The target is a bacterial transposase IS200-like domain-containing protein: MTRPLRIEYPDAFYHVMTRGNARLPIFEDDSDREGFLALLGTVSDRFNFVFHSFILMGNHYHLLLETPDANLSAGMRHINGVYTQSFNRRHGRSGHVFQGRYKAILVDAEL

The starting binder is an antibody Fv: VH: QITLKESGPTLVKPTQTLTLTCTFSGFSSDDARVIVSWIRQPPGKALEWLASILWNDREVYNPSLKSRLTVTKDTSKNQVVLTMTNMDPVDTATYYCARFYETAFDYWGQGTLVTVSS VL: DIQMTQSPSSLSTSVGDRVTITCRASQDIDDSLAWYQQKPGKAPKLLIYDASNLASGVASRFSGSGSGTDFTFTISSLQPEDVATYFCQQSRRMSFTFGQGTKLEIK

Folding the sequences together gives this model.
């Protein structure tokens, strides 16, 4: 079995990617994107994440972030969970927006 | 064939500094899926993780012992070194070097018993 | 830190019996749980990783299940060579933490 390290530790840096279910869009308009960015701000305050960059594509997103409190999975569960509820409410849908869990790769601070 | 072996003193006096060396073979400590770790077990007690060193030389320590621990890595010699200051009789334990690969500790050294007494 | 609590602390049963050991995490670790066997004077040996995956070279009578906070380790038919202490360990977050162990004996 081969998979990336899933371990959390203080001040870890990650490249995170999450993709939409069945290649469907996860951002259908600019209000969706604005809501997602506001959610990143909330997560920065509540989970002490430091977001260094983000790319919001139609059917996936990328984040470069660090986790001083070793809580990547907790913060990411909040991001994807809250966004899913918001997206489904706004677009009259139900079920999963994202294809499985986020993918994360540990990276060096000197990217 | 993957192996790890702990070496260092087996008897230290209270207040002394313990230095243990893990020499390993059959894998690279620069592999992004590998963490080399030190774990101890007092006689008859549970295992306690001490410290880890990652592929990028990041060091992570057990917070309750952090002020006493230093871990370093020499990839060219396939060695990881643990230093623990101010030893006390309660630190008497078997000290293991172990490889964490992806999701679990799949290879362990045989361990070395370190006794702390006058 | 994520505390790991095992039950029972010791167990005495007969060759051929089914053995069940449980492990509880103090918080959700999804499937980031491993099981180890340790015989006296020896290092731990990995049996199960990711809660349910059998490690290479490990007998098929060993199995694991669970996710979240509640995990189970099973020996389907106890053999004499299975006398050992068994530990769970969470690998979600450093500090890595271990259960206190379950000593398994044959009566």
């Amino acid at each position: 079995m081969t998979r990336p390290l899933r371990i959390e530790y203080p001040d870890a840096f990650y490249h995170v990617m999450t993709r939409g279910n069945a290649r469907l869009p996860i951002f259908e308009d600019d209000s969706d994107r604005e809501g997602f960015l506001a959610l990143l701000g909330t997560v920065s305050d509540r989970f002490n994440f430091v977001f260094h960059s983000f790319i919001l594509m139609g059917n996936h997103y990328h984040l470069l972030l660090e986790t001083p409190d070793a809580n990547l999975s907790a913060g990411m569960r909040h991001i994807n969970g809250v966004y899913t509820q918001s997206f489904n409410r706004r677009h009259g849908r139900s079920g999963h927006v994202f294809q499985g869990r986020y993918k994360a790769i540990l990276v060096d601070a000197e990217l | 064939q993957i192996t790890l072996k702990e070496s260092g003193p087996t008897l230290v006096k209270p207040t002394q500094t313990l230095t243990l060396t893990c020499t390993f073979s059959g894998f690279s400590s620069d592999d992004a899926r590998v963490i080399v770790s030190w774990i101890r077990q007092p006689p008859g007690k549970a295992l306690e993780w001490l410290a880890s060193i990652l592929w990028n030389d990041r060091e992570v320590y057990n917070p309750s012992l952090k002020s006493r621990l230093t871990v370093t890595k020499d990839t060219s010699k396939n060695q990881v070194v643990l230093t623990m200051t101010n030893m006390d009789p309660v630190d008497t334990a078997t000290y293991y070097c172990a490889r964490f690969y992806e999701t679990a500790f799949d290879y362990w050294g045989q361990g070395t018993l370190v006794t702390v007494s006058s | 830190d994520i505390q790991m609590t095992q039950s029972p602390s010791s167990l005495s049963t007969s060759v051929g019996d089914r053995v069940t050991i449980t492990c509880r995490a103090s918080q959700d670790i999804d499937d980031s749980l491993a099981w180890y066997q340790q015989k006296p004077g020896k290092a731990p040996k990995l049996l199960i990783y990711d809660a349910s995956n059998l490690a290479s070279g490990v007998a098929s009578r060993f199995s694991g299940s669970g996710s979240g906070t509640d995990f189970t380790f099973t020996i389907s038919s106890l053999q004499p060579e299975d006398v050992a202490t068994y530990f769970c360990q969470q690998s979600r977050r450093m500090s890595f933490t271990f259960g206190q162990g379950t000593k398994l004996e044959i009566k």

Numbering is sequential along each chain. Binder residues carry VH or VL, and unlabelled residues belong to the target. All structures and binding outcomes here are computed, and none has been tested by experiment.

The site centres on the target's N-terminal loop, T2 to P10, where L5, I7 and Y9 offer nonpolar surface between the charged R3, R6 and E8. Outside this loop, the Fv reaches A70, R101 and D108. Each round edits the baseline, the best design so far.

## Round 1: VH A32V + VL R93I

VH A32 grazes L5. VL R93 packs against E8 and A70, salt-bridging the former and hydrogen-bonding to the latter's backbone. With these edits, the binder is expected to bind less tightly. The valine still only grazes L5, while the isoleucine makes neither polar bond, which probably explains the loss.

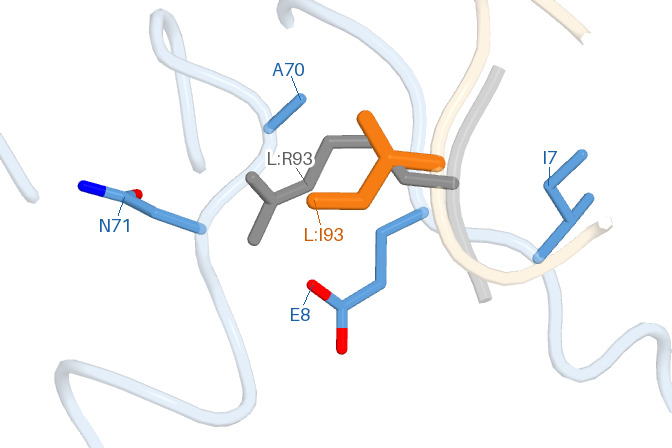
VL R93I near E8 and A70, with the old side chain gray, the new one orange and target residues blue. Dashes in these pictures mark polar contacts in a single prediction; the text follows the consensus of the predictions, so the two can differ.

## Round 2: VH I35L + VL R92K

VH I35 rests against L5. VL R92 pairs backbones with E8 and lies near the similarly positive R101. With this pair, the modelled complex seems more tightly bound, and both edits enter the baseline. The lysine keeps the backbone bond, hydrogen-bonds to S73 and, in this model, avoids R101. That may drive the gain, since the leucine only brushes L5 and I7, but neither edit is tested alone.

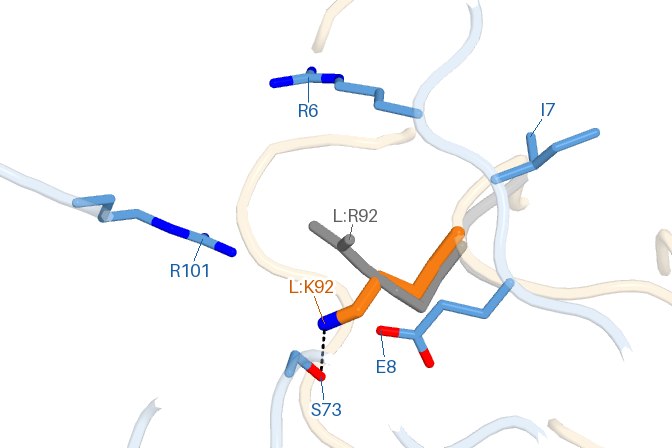
VL R92K with E8, S73 and R101.

## Round 3: VH R58L + VH T103D

VH R58 lies against Y9 and hydrogen-bonds to the P10 backbone, while VH T103 contacts R3. The predicted outcome is a loss of binding. The aspartate salt-bridges R3 and R6, but the leucine keeps only the Y9 contact, and VH E102 releases R3. The new bridges apparently cannot repay those losses.

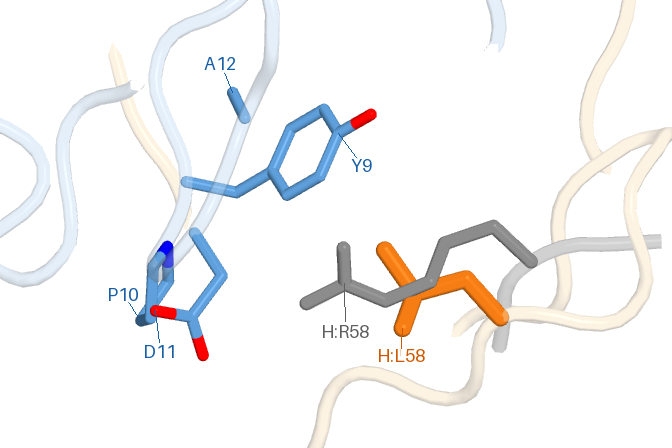
VH R58L beside Y9 and P10.

## Round 4: VH R33F + VL R93I

VH R33 touches T2, and VL R93 holds E8 and A70. With both replaced, the binder is expected to bind far less tightly. No reliable pose emerges, so new contacts cannot be read. The drop exceeds that of round 1, which shares VL R93I, hinting that the phenylalanine adds a cost.

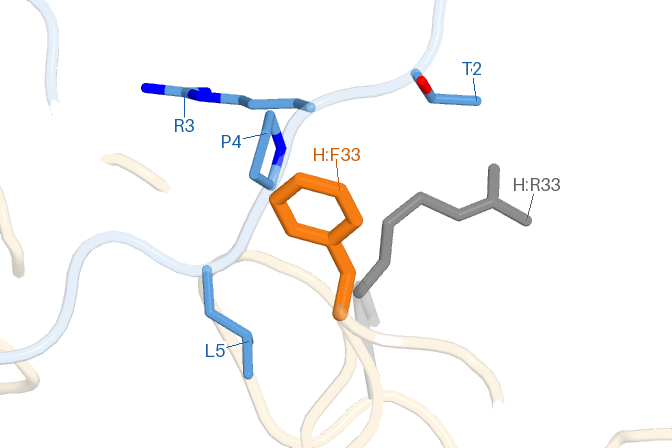
VH R33F near T2 and R3, overlaid on the baseline's pose.

## Round 5: VH W55Y + VL S91M

VH W55 packs against L5 and L106, while VL S91 skims I7. With these edits, the modelled complex seems much more loosely bound. The tyrosine leaves L5 and only brushes L106 to D108, and the methionine gains nothing on I7. Tryptophan's broad ring probably spans this hydrophobic patch better, and a new salt bridge from VL D28 to R77 does not compensate.

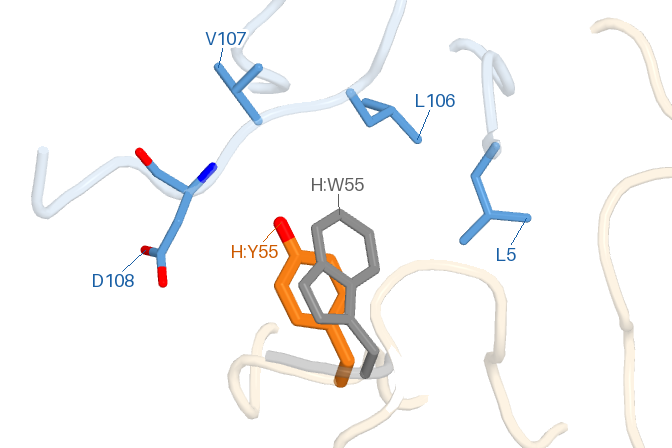
VH W55Y with L5, L106, V107 and D108.

## Round 6: VH E102D + VL S32N

VH E102 lies against R3 and hydrogen-bonds to its backbone. VL S32 has no stable partner. The computed outcome is a loss of binding. The aspartate salt-bridges R3, and the asparagine hydrogen-bonds to R6. These polar contacts, which compete with water, may be worth less than the packing and backbone bond given up.

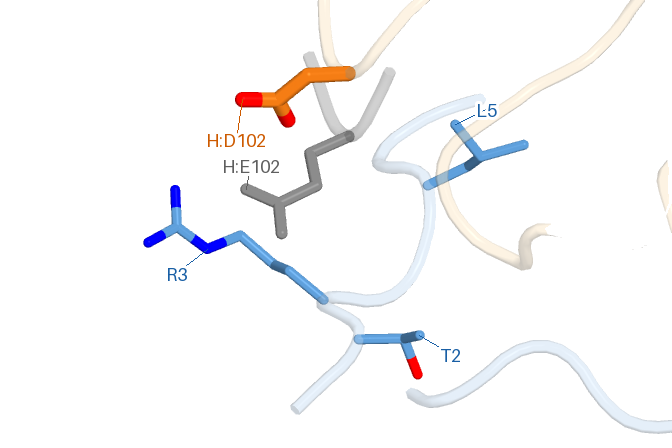
VH E102D near T2, R3 and L5.

## Round 7: VH W55L + VH R58Y

VH W55 covers L5 and L106, and VH R58 engages Y9 and P10. With these edits, the binder is expected to bind much less tightly. The leucine merely grazes D108, and the tyrosine keeps Y9 without bonding to P10. The likely costs seen in rounds 3 and 5 coincide here.

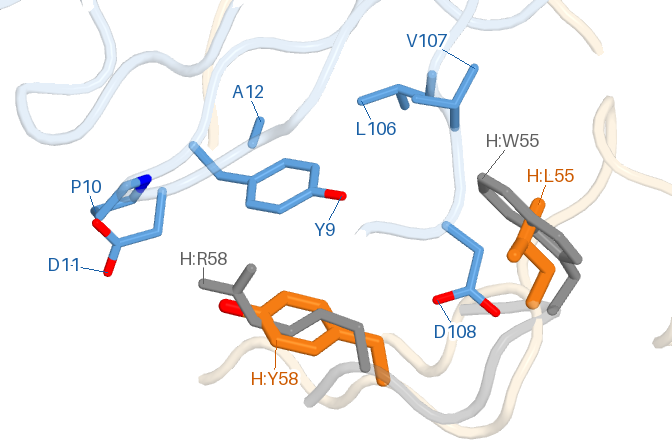
VH W55L + VH R58Y with Y9, P10, L106 and D108.

## Round 8: VH R58M + VL K92Y

VH R58 bonds to the P10 backbone, and VL K92 to S73 and the E8 backbone. With this pair, the modelled complex seems far more loosely bound. Its pose is too uncertain to interpret, though removing two flexible hydrogen-bond donors is a plausible cause.

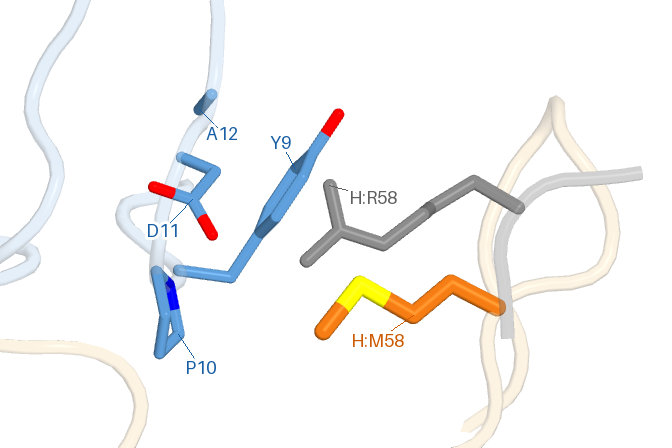
VH R58M beside Y9 and P10.

## Round 9: VL S32D + VL D50K

VL S32 makes no lasting contact, while VL D50 salt-bridges R3. The predicted outcome is no real change in binding, so the baseline stays. The lysine loses that bridge and sits near the positive R6, and the aspartate finds no partner. A new bond from VH R58 to the D11 backbone may compensate, but the contacts do not fully explain this tolerance.

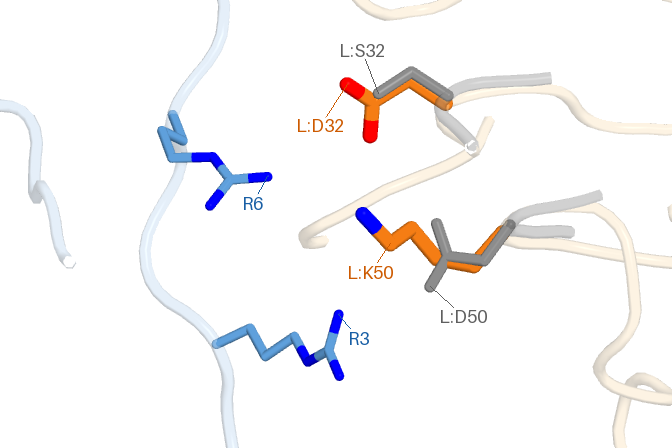
VL S32D + VL D50K with R3 and R6.

## Round 10: VH F100M + VL R93V

VH F100 packs against L5 and I7, and VL R93 bonds to E8 and A70. With these edits, the binder is expected to bind less tightly. The methionine makes no persistent contact, and the valine touches E8 without either polar bond. Both losses could contribute.

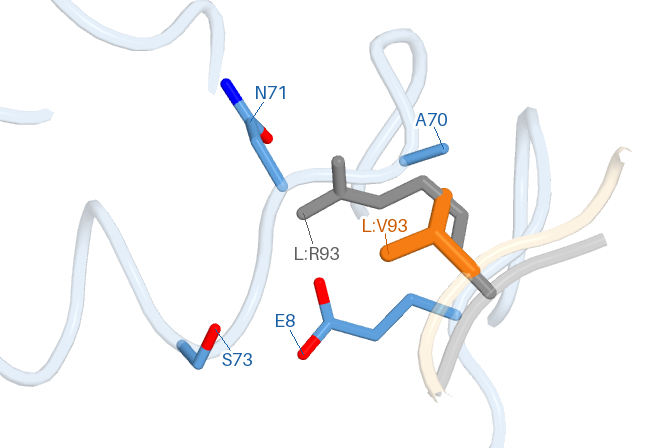
VL R93V near E8 and A70.

## Round 11: VH V34M + VH E102S

VH V34 skims L5, and VH E102 contacts R3 and its backbone. With this pair, the modelled complex seems more tightly bound, and both edits are carried forward. The serine hydrogen-bonds to the P4 backbone and pairs backbones with R6. The methionine still skims L5, VH L35 settles against L5, and VH R33 leaves T2. A smaller, neutral residue at VH 102 may let the two main chains approach.

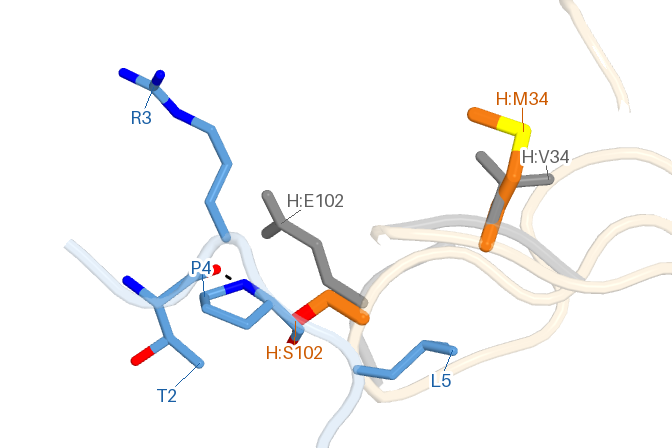
VH V34M + VH E102S with R3, P4 and L5.

## Round 12: VH R58Y + VL K92Y

VH R58 holds Y9 and P10, while VL K92 holds E8 and S73. The computed outcome is a large loss of binding. As in round 8, the model finds no dependable pose. Rigid rings may be poor substitutes for these flexible, charged side chains, though the two effects cannot be separated.

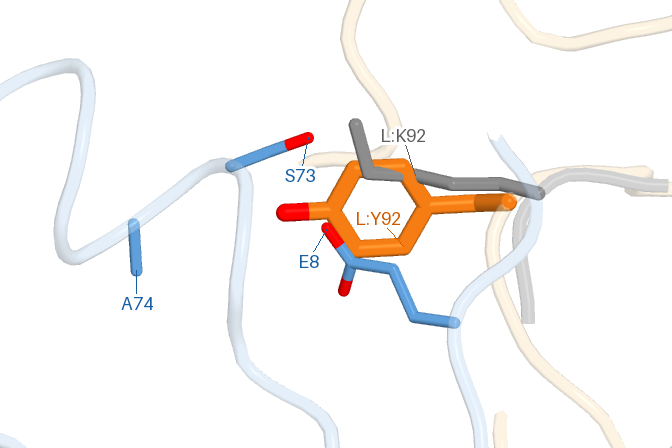
VL K92Y near E8, S73 and A74.

## Round 13: VH F100E + VL F96A

Both phenylalanines press against I7, and VH F100 also covers L5. With both replaced, the binder is expected to bind far less tightly. The pose is unresolved, but placing a charge against nonpolar residues while deleting a neighbouring ring probably dismantles the hydrophobic centre.

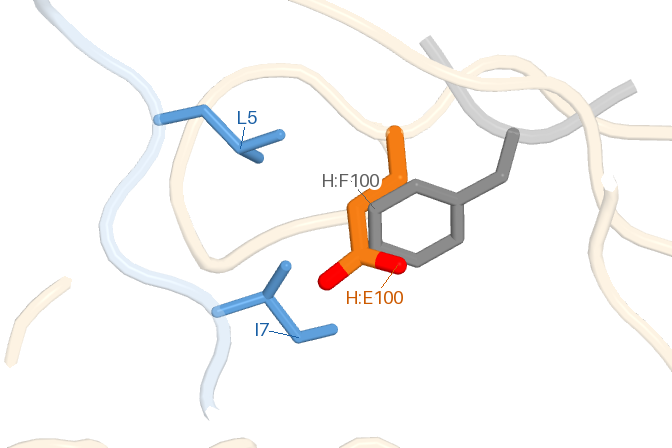
VH F100E with L5 and I7.

## Round 14: VH M34I + VH S102A

VH M34 grazes L5, and VH S102 bonds to the P4 and R6 backbones. With these edits, the modelled complex seems more tightly bound, and it becomes the baseline. The isoleucine still only grazes L5. The alanine gives up P4, keeps the R6 bond and packs against R3, which also gains contacts with VH Y101, VH T103 and VL Y49. A closer fit around R3 seems to outweigh the lost hydroxyl.

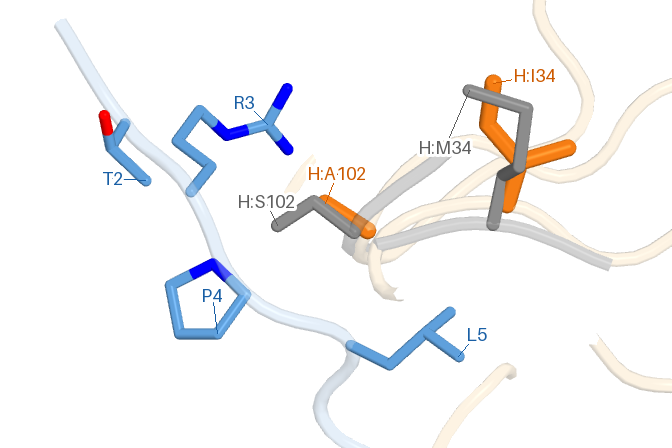
VH M34I + VH S102A with R3, P4 and L5.

## Round 15: VH R58P + VL S32A

VH R58 engages Y9 and P10, and VL S32 now brushes R6. The predicted outcome is a loss of binding. The proline scarcely reaches Y9, the alanine has no stable contact, and VH Y101 leaves R3. Proline cannot donate a hydrogen bond to P10, which is probably part of the cost.

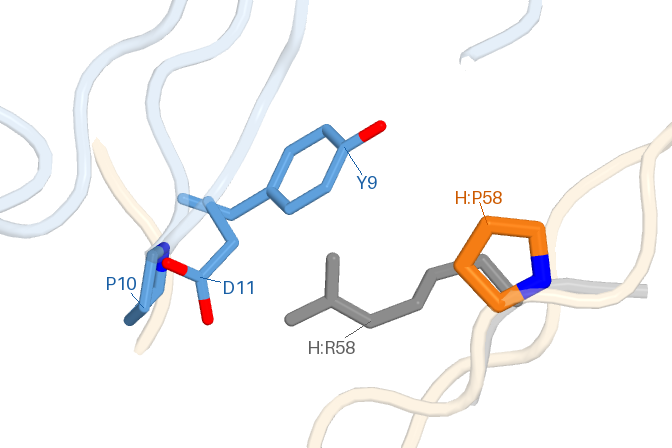
VH R58P beside Y9, P10 and D11.

## Round 16: VH L35F + VL D31K

VH L35 rests on L5, and VL D31 salt-bridges R6. With this pair, the modelled complex seems much more loosely bound. The phenylalanine reaches both L5 and I7, but the lysine finds no partner and VL D50 loses its bridge to R3. Reversing a charge beside the target's arginines is the likelier cause, although the larger ring may also crowd the site.

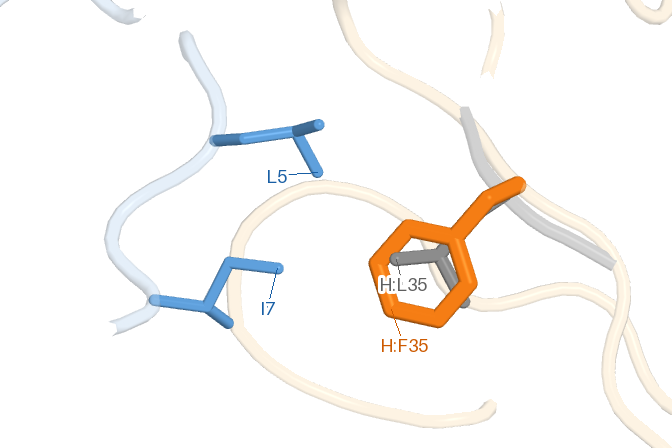
VH L35F with L5 and I7.

## The resulting design

The best design comes from round 14 and is predicted to bind far more tightly than the start. It carries VH V34I + VH I35L + VH E102A + VL R92K: VH: QITLKESGPTLVKPTQTLTLTCTFSGFSSDDARILVSWIRQPPGKALEWLASILWNDREVYNPSLKSRLTVTKDTSKNQVVLTMTNMDPVDTATYYCARFYATAFDYWGQGTLVTVSS VL: DIQMTQSPSSLSTSVGDRVTITCRASQDIDDSLAWYQQKPGKAPKLLIYDASNLASGVASRFSGSGSGTDFTFTISSLQPEDVATYFCQQSKRMSFTFGQGTKLEIK

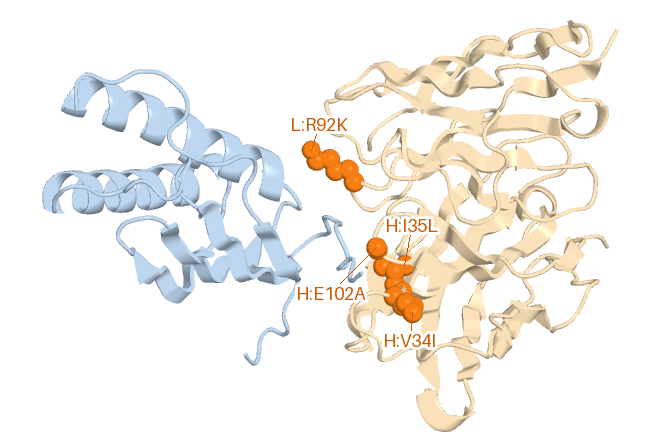
The final complex, with the target pale blue, the binder pale orange and side chains changed from the start as orange spheres.

## What this target wants

Because the edits come in pairs, preferences at single positions are inferences. The predictions favor large aromatic side chains over L5, I7 and L106, supplied by VH W55, VH F100 and VL F96, with VH L35 alongside. Around them, they favor long hydrogen-bond donors: VH R58 at Y9 and P10, VL R93 at E8 and A70, and VL K92 at S73. A small, neutral residue at VH 102 suits backbone pairing with R6, and an acid at VL 31 complements R6's charge.

The predictions disfavor shrinking or charging the aromatic centre, replacing those long donors with nonpolar or aromatic residues, keeping an acid at VH 102, and putting lysine at VL 31. Extra salt bridges do not appear to make up for lost packing and lost bonds to the target's backbone.